Mutations in a minibinder against a streptococcal DUF6054 protein

The binder covers a surface of β-strands and adjoining loops on its target, a DUF6054 family protein from Streptococcus. Nonpolar side chains lie there among serines, threonines and charged groups. Every structure and binding effect described here is a computational prediction, not a measurement.

Target sequence: MDLRAKQLIGNFSATLEEVTALLKEQLEGKLIFESWRTTTDTKVVLLIFEYYYIVSGGAVFSNSESSSLTIMLTQNPDYQTADLVGSGHGGRMFSEIGQNWSHVLDAEKILYRNGFSNYR

Starting binder sequence: PPSLSDEEVEEIAEEIMEAVDEEEPDDAVYELLKNISKDDVLRIIDELIKRVTNEIIAETLEELREVFSKQPVSRSQLVSALVALLFVDQQ

A model of the two together, with the target as the first chain:
């Protein structure tokens, strides 16, 4: 399993609009980009959430960068998919790989509740 | 005026396309872009648009480019978006 990415397939129990609203409501990151595109019979939404790290206790602010969660939802008559990609820059001090994975798992949980499952 | 030659822009775009398969693709792409001007990054995105094969991804990159051209966007945000879109394209 790729620690930075998950791909899910949906069963059409929710629309992309409904899933997007739930992701925006339940994820703790700040939504910084949202783009909808409809082509012939396909709808796509790209969402980018940004997560900031704050060091409690007054230590030097250890990272001015953030981690991000990118979600691409696609729907056509044959399938629904979700691509979840955790990424970020900040070095080993924030355990960046673990943080990226945690954000992906948070989104995956929401998607599982809304008809998505692991793609095979 | 842009500081990179056309050849340098093309080379970096090719390196970014390849970096998606690396163990740490976000770090690899960030290192390629961190010291490059905004104008040159937009040129690199234009080269990426030419190289992707998925029409939906290409159109999404065009929208992302337009947003980035008009707003200050952090380098980390740009890298995250590029890595995610290119990862999906290469599946």
């Amino acid at each position: 399993m790729d620690l930075r990415a998950k791909q899910l397939i949906g069963n059409f129990s929710a629309t992309l609009e409904e899933v997007t609203a739930l992701l925006k409501e339940q994820l703790e990151g700040k939504l910084i980009f949202e783009s909808w595109r409809t082509t012939t019979d396909t709808k796509v939404v790209l969402l980018i959430f940004e997560y900031y790290y704050i060091v409690s206790g007054g230590a030097v602010f250890s990272n001015s960068e953030s981690s991000s969660l990118t979600i691409m939802l696609t729907q056509n008559p044959d399938y629904q998919t979700a691509d979840l990609v955790g990424s970020g820059h900040g070095g080993r001090m924030f355990s960046e790989i673990g943080q990226n994975w945690s954000h992906v798992l948070d989104a995956e949980k929401i998607l599982y509740r809304n008809g998505f499952s692991n793609y095979r | 005026p842009p500081s990179l030659s056309d050849e340098e822009v093309e080379e970096i775009a090719e390196e970014i396309m390849e970096a998606v398969d690396e163990e740490e693709p976000d770090d690899a792409v960030y290192e390629l872009l961190k010291n490059i001007s905004k104008d040159d990054v937009l040129r690199i995105i234009d080269e990426l648009i030419k190289r992707v094969t998925n029409e939906i991804i290409a159109e999404t990159l065009e929208e992302l480019r337009e947003v980035f051209s008009k707003q200050p966007v952090s380098r980390s945000q740009l890298v995250s978006a590029l890595v995610a879109l290119l990862f999906v394209d290469q599946q």

The 91-residue binder meets the target mainly through helices 4 and 5, with further contacts from helix 2. Mutations are always in the binder, and each variant is made from and compared with the running best, initially the starting design.

1. With L to F at position 64 and L to Y at position 85, the variant ranks worse. L64 in helix 4 originally packs against target F33, and L85 in helix 5 against target L46. The variant has no reliable placement; the aromatic rings may be too bulky, although neither is tested alone.

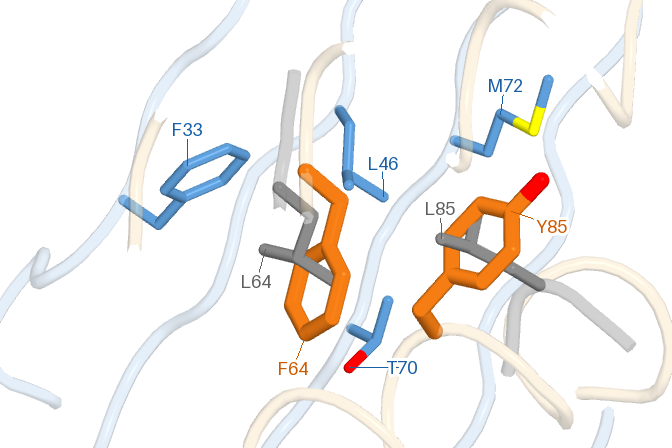
L to F at position 64 and L to Y at position 85, overlaid on the earlier pose near target F33 and L46, with old side chains gray, new ones orange and target residues blue. Each close-up shows one of several predicted models, with close polar atoms joined by dashes; only those that persist from model to model count as bonds in the text.

2. Mutating Y to S at position 30 and L to R at position 64 reduces predicted binding. Y30 in helix 2 rests against target H89, and L64 against target F33. The new arrangement is uncertain, but losing a ring at one contact and adding charge at the other could each be costly.

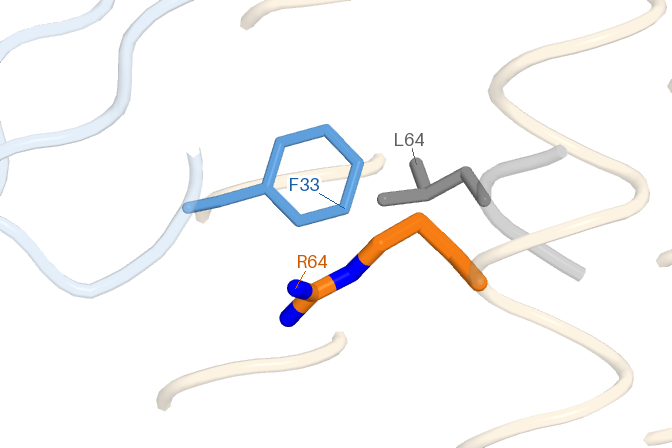
L to R at position 64, beside target F33.

3. I to V at position 56 and E to N at position 59, both in helix 4, leave predicted binding essentially unchanged. The shorter V56 keeps its contact with target V44 but loses target T42. N59 gives up the salt bridge to target R37 while retaining the packing and backbone hydrogen bond, suggesting that this charge pair is dispensable here. Neither mutation is kept.

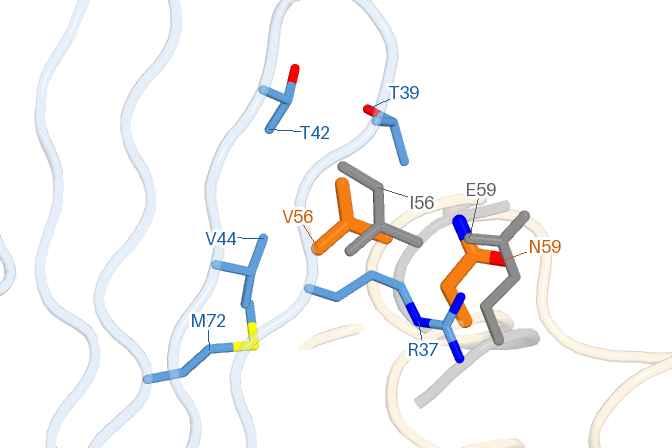
I to V at position 56 and E to N at position 59, with target R37, T42 and V44.

4. The variant with D to A at position 26 and S to I at position 76 ranks better. In helix 2, position 26 trades contacts with target S87 and G88 for a backbone hydrogen bond to target D2. Binder D27 also bonds to D2, despite their like charges, while binder S80 loses its bond to target S68. In helix 5, S76 only grazes the target, whereas the larger I76 packs against target H89. That packing may help, but the mutations are not separated, and both enter the running best.

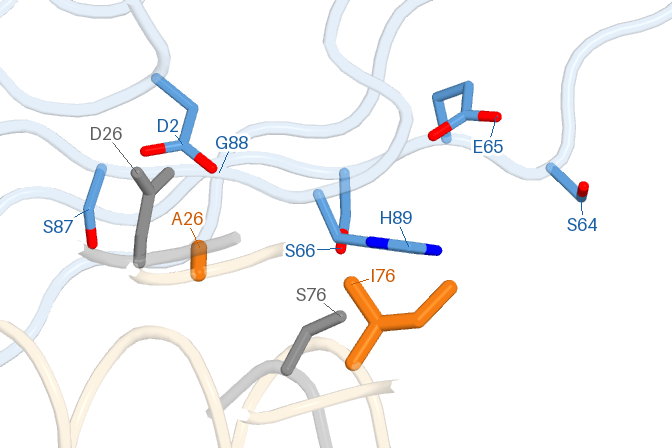
D to A at position 26 and S to I at position 76, with target D2, S87, G88 and H89.

5. I to T at position 56 together with I to M at position 57 gives a much poorer predicted binder. These helix 4 isoleucines cover target V44 and M72, respectively. No dependable pose emerges, so harm to this nonpolar patch from a polar threonine or flexible methionine remains a conjecture.

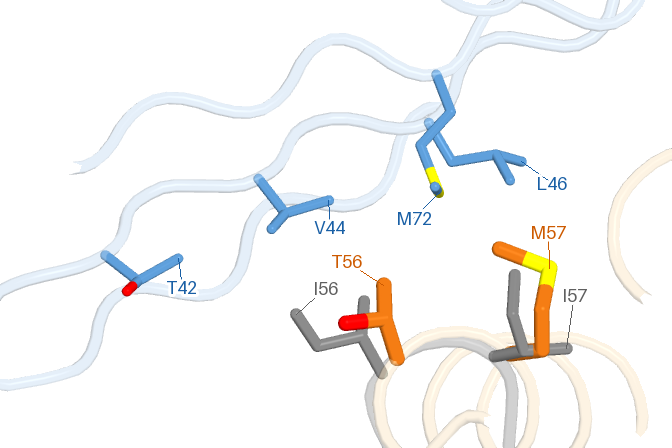
I to T at position 56 and I to M at position 57, overlaid on the earlier pose near target V44 and M72.

6. Predicted binding is greatly reduced by Y to H at position 30 and E to I at position 63. Y30 contacts target H89, while E63 in helix 4 packs against target F33 and S35, hydrogen-bonds to S35 and forms a salt bridge with target R37. Isoleucine can make neither polar interaction, which may explain why the variant cannot be placed with confidence.

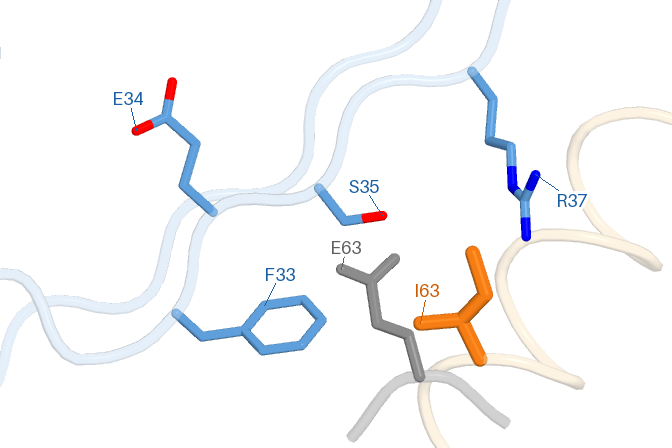
E to I at position 63, with target F33, S35 and R37.

7. A variant carrying Y to N at position 30 and E to M at position 63 ranks far lower. Methionine has roughly the reach of glutamate but no carboxylate for target S35 and R37. The tyrosine ring against target H89 is also removed, and the uncertain pose leaves the two effects unresolved.

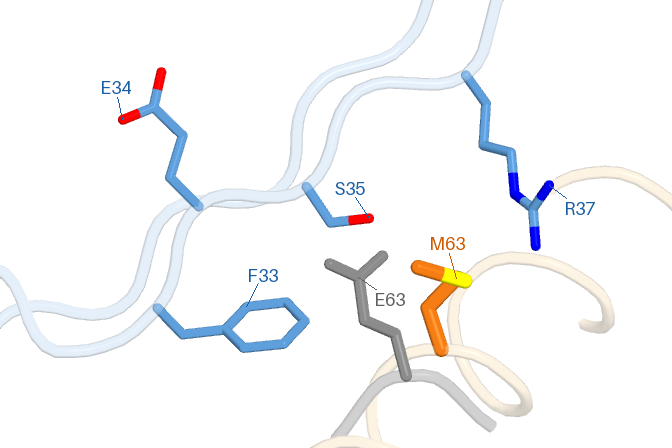
E to M at position 63, with target F33, S35 and R37.

8. Combining P to Y at position 25 with E to L at position 63 ranks far worse. P25 in helix 2 packs against target L3, where tyrosine would need more room. The binder again lacks a reliable placement, this time with Y30 intact, which points to loss of the glutamate as a shared cause.

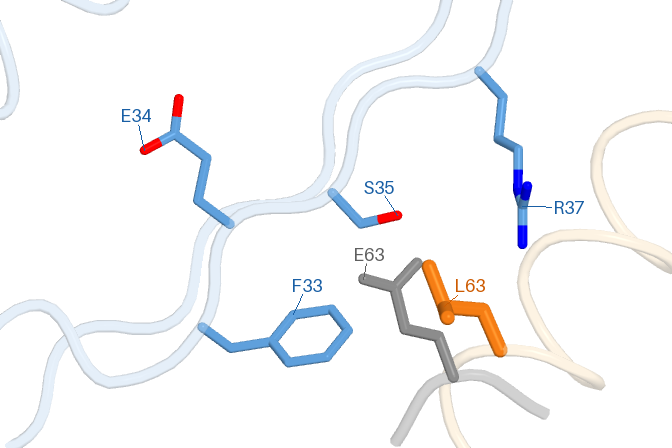
E to L at position 63, with target F33, S35 and R37.

9. With L to D at position 64 and V to T at position 83, predicted binding is sharply reduced. V83 in helix 5 only brushes target L3, whereas L64 lies against target F33. The new contacts cannot be assigned, but a carboxylate beside that aromatic ring is the likelier problem.

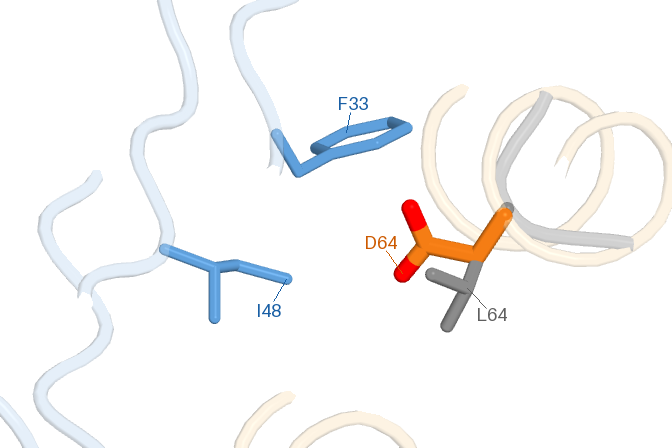
L to D at position 64, overlaid on the earlier pose near target F33 and I48.

10. A to E at position 26 and E to K at position 59 make a much poorer predicted binder. A26 bonds through its backbone to target D2, and E59 pairs with target R37. Both mutations could put like charges together, although no credible pose is available to confirm repulsion.

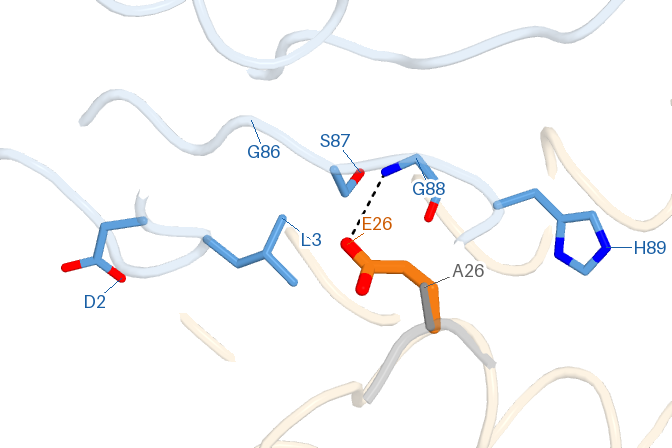
A to E at position 26, with target D2, L3 and S87.

11. The single mutation F to M at position 87 ranks lower. F87 in helix 5 packs against target L3 and A5, whereas M87 holds no consistent contact. The binder shifts, and its A26 and D27 lose their backbone bonds to target D2. In this setting, the ring appears to steady the pose.

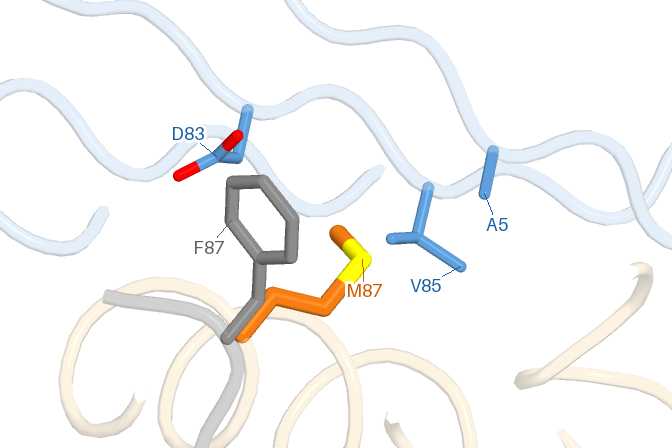
F to M at position 87, with the old binder overlaid on the new pose near target A5, D83 and V85.

12. Mutating I to V at position 57 and L to A at position 85 ranks far worse. The original side chains rest on target M72 and L46, respectively. Both replacements are smaller and may leave this nonpolar surface poorly covered, though the variant's position is too uncertain to tell.

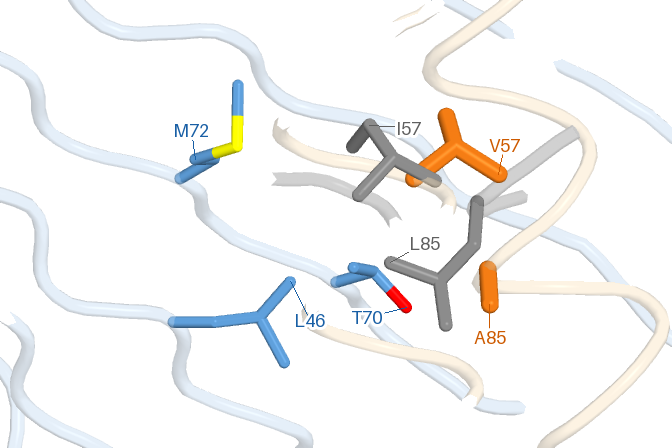
I to V at position 57 and L to A at position 85, overlaid on the earlier pose near target L46 and M72.

13. For D to R at position 27 with E to M at position 59, predicted binding is greatly reduced. D27 in helix 2 hydrogen-bonds to target D2, H89 and G90, and E59 pairs with target R37. No trustworthy pose results. Because variant 3 tolerates a neutral residue at 59, disruption of the D27 contacts is a plausible cause, but methionine may also fit badly.

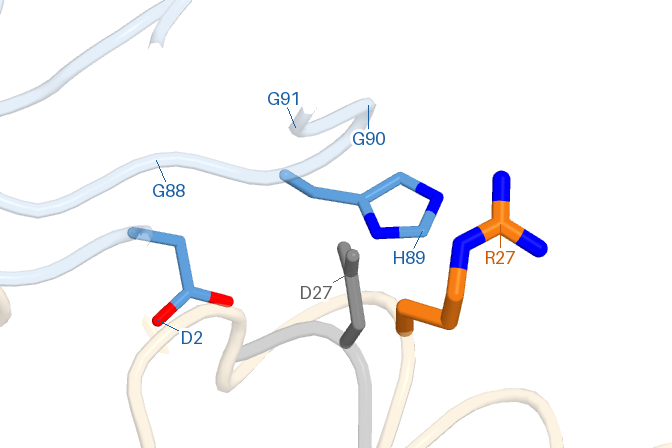
D to R at position 27, overlaid on the earlier pose near target D2, H89 and G90.

14. Q to S at position 77 improves predicted binding. Q77 in helix 5 packs against target I32 and E50; S77 gives up I32 but hydrogen-bonds to both E50 and target S68. The short hydroxyl side chain seems to suit this polar site. The pose shifts: binder Y30 reaches target M1 and L3, binder I56 meets target R37, and binder A26 and D27 leave target D2, ending the close approach of the aspartates. S77 is carried forward.

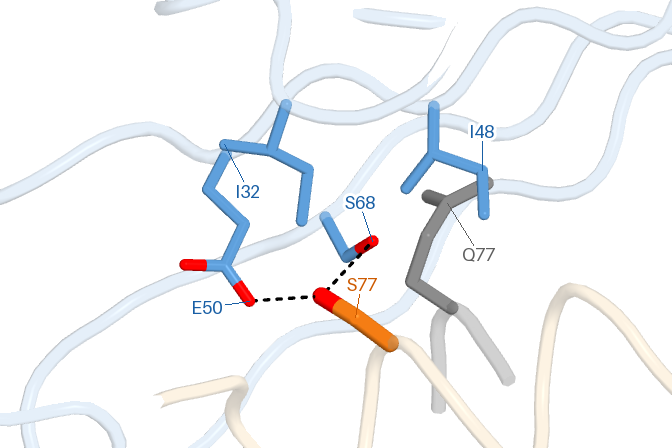
Q to S at position 77, with the old binder overlaid on the new pose near target I32, E50 and S68.

15. With S to T at position 80 and F to M at position 87, the variant ranks far higher. In helix 5, S80 bonds to target S87, whereas T80 bonds to target S68 and T70 and packs against target V85 and G86. Its hydroxyl and added methyl plausibly suit this mixed surface. Position 87 moves from target D83 to target A5 and Q7, and binder A26, D27 and I76 gain contacts with target L3. Methionine ranks lower alone in variant 11, so either its effect depends on context or T80 outweighs it. Both mutations join the running best.

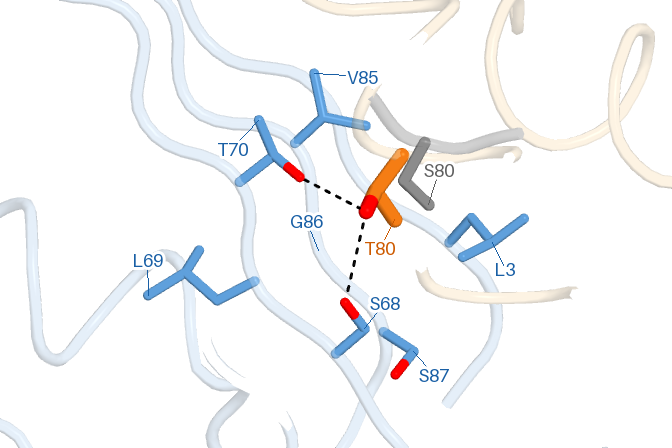
S to T at position 80, with target S68, T70, V85 and G86.

16. The variant with E to A at position 63 is a much poorer predicted binder. A63 still touches target F33 but loses the hydrogen bond to target S35 and the salt bridge to target R37. Elsewhere, binder D27 and Y30 lose target L3, and binder F68 loses target I32. This isolated mutation supports a role for the carboxylate, consistent with variants 6 to 8.

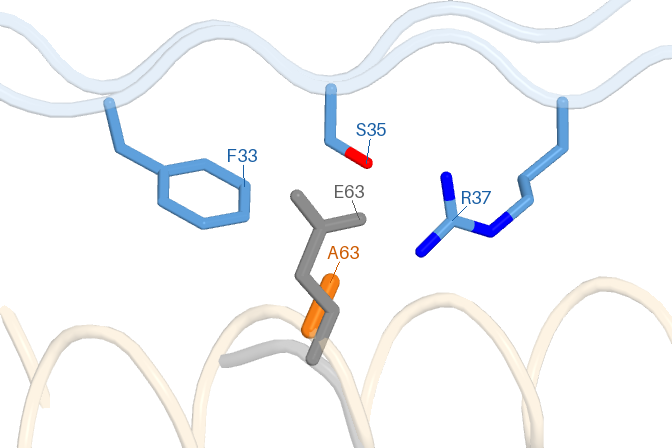
E to A at position 63, with target F33, S35 and R37.

17. I to T at position 56 and I to V at position 76 together rank lower. T56 retains target R37 and V44 but loses target T39 and T42. V76 contacts target M1 and S87 in place of L3, S67 and S68, and binder T80 loses its bond to target S68. Either smaller side chain may loosen the fit.

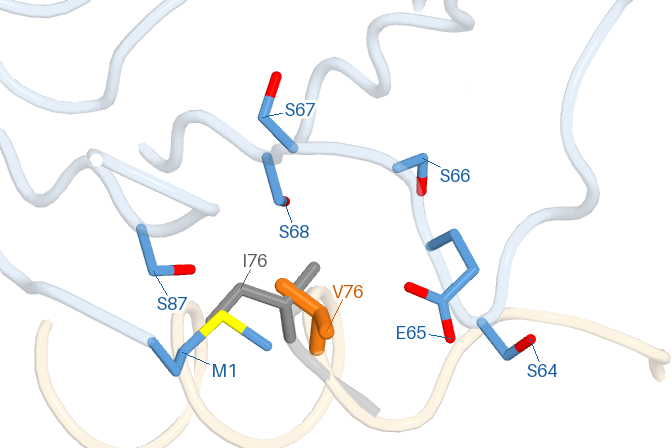
I to V at position 76, with target M1, S67, S68 and S87.

18. Predicted binding is sharply reduced with I to L at position 76 and L to Y at position 85. L76 keeps target S67 and S68 but exchanges L3 for M1 and S87, and binder A26 and D27 also lose L3. Y85 touches target L46 and M72, as leucine does. Tyrosine may crowd this site, as suspected in variant 1, but the contacts do not explain the size of the drop.

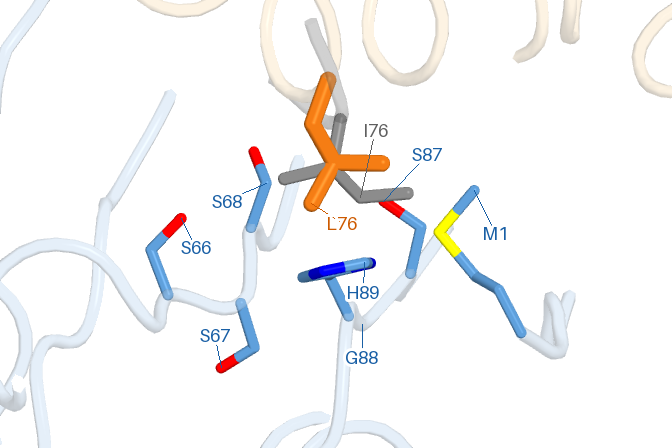
I to L at position 76, with target M1, S67, S68 and S87.

The best design overall is variant 15, which ranks far above the start and has a confidently predicted interface. It carries D to A at position 26, S to I at 76, Q to S at 77, S to T at 80 and F to M at 87.

Final binder sequence: PPSLSDEEVEEIAEEIMEAVDEEEPADAVYELLKNISKDDVLRIIDELIKRVTNEIIAETLEELREVFSKQPVSRISLVTALVALLMVDQQ

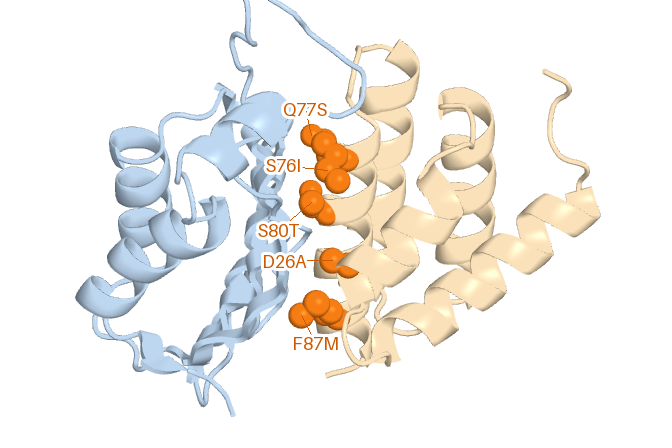
The final complex, with the target pale blue, the binder pale orange and side chains that differ from the start as orange spheres.

Against this target, the predictions favor a nonpolar helical face with well-placed polar groups. Binder I56, I57, L64 and L85 cover target V44, M72, F33 and L46, with binder V67 and F68 also on F33. Medium-sized aliphatic residues appear to suit the first four positions, although their alternatives are tested only in pairs. The clearest polar preferences are glutamate at 63, for target S35 and R37, and serine at 77, for target E50 and S68. With less direct evidence, the predictions favor threonine at 80, between target S68, T70 and V85, and binder A26, D27, Y30 and I76 around target L3. The choice at 87 may depend on the pose, and position 59 can apparently do without its charge.

The main change to avoid is a nonpolar residue at 63. Paired mutations also argue against charge or extra bulk at 64, tyrosine or alanine at 85, threonine at 56, replacement of Y30 or I76, and like charges facing target D2 or R37.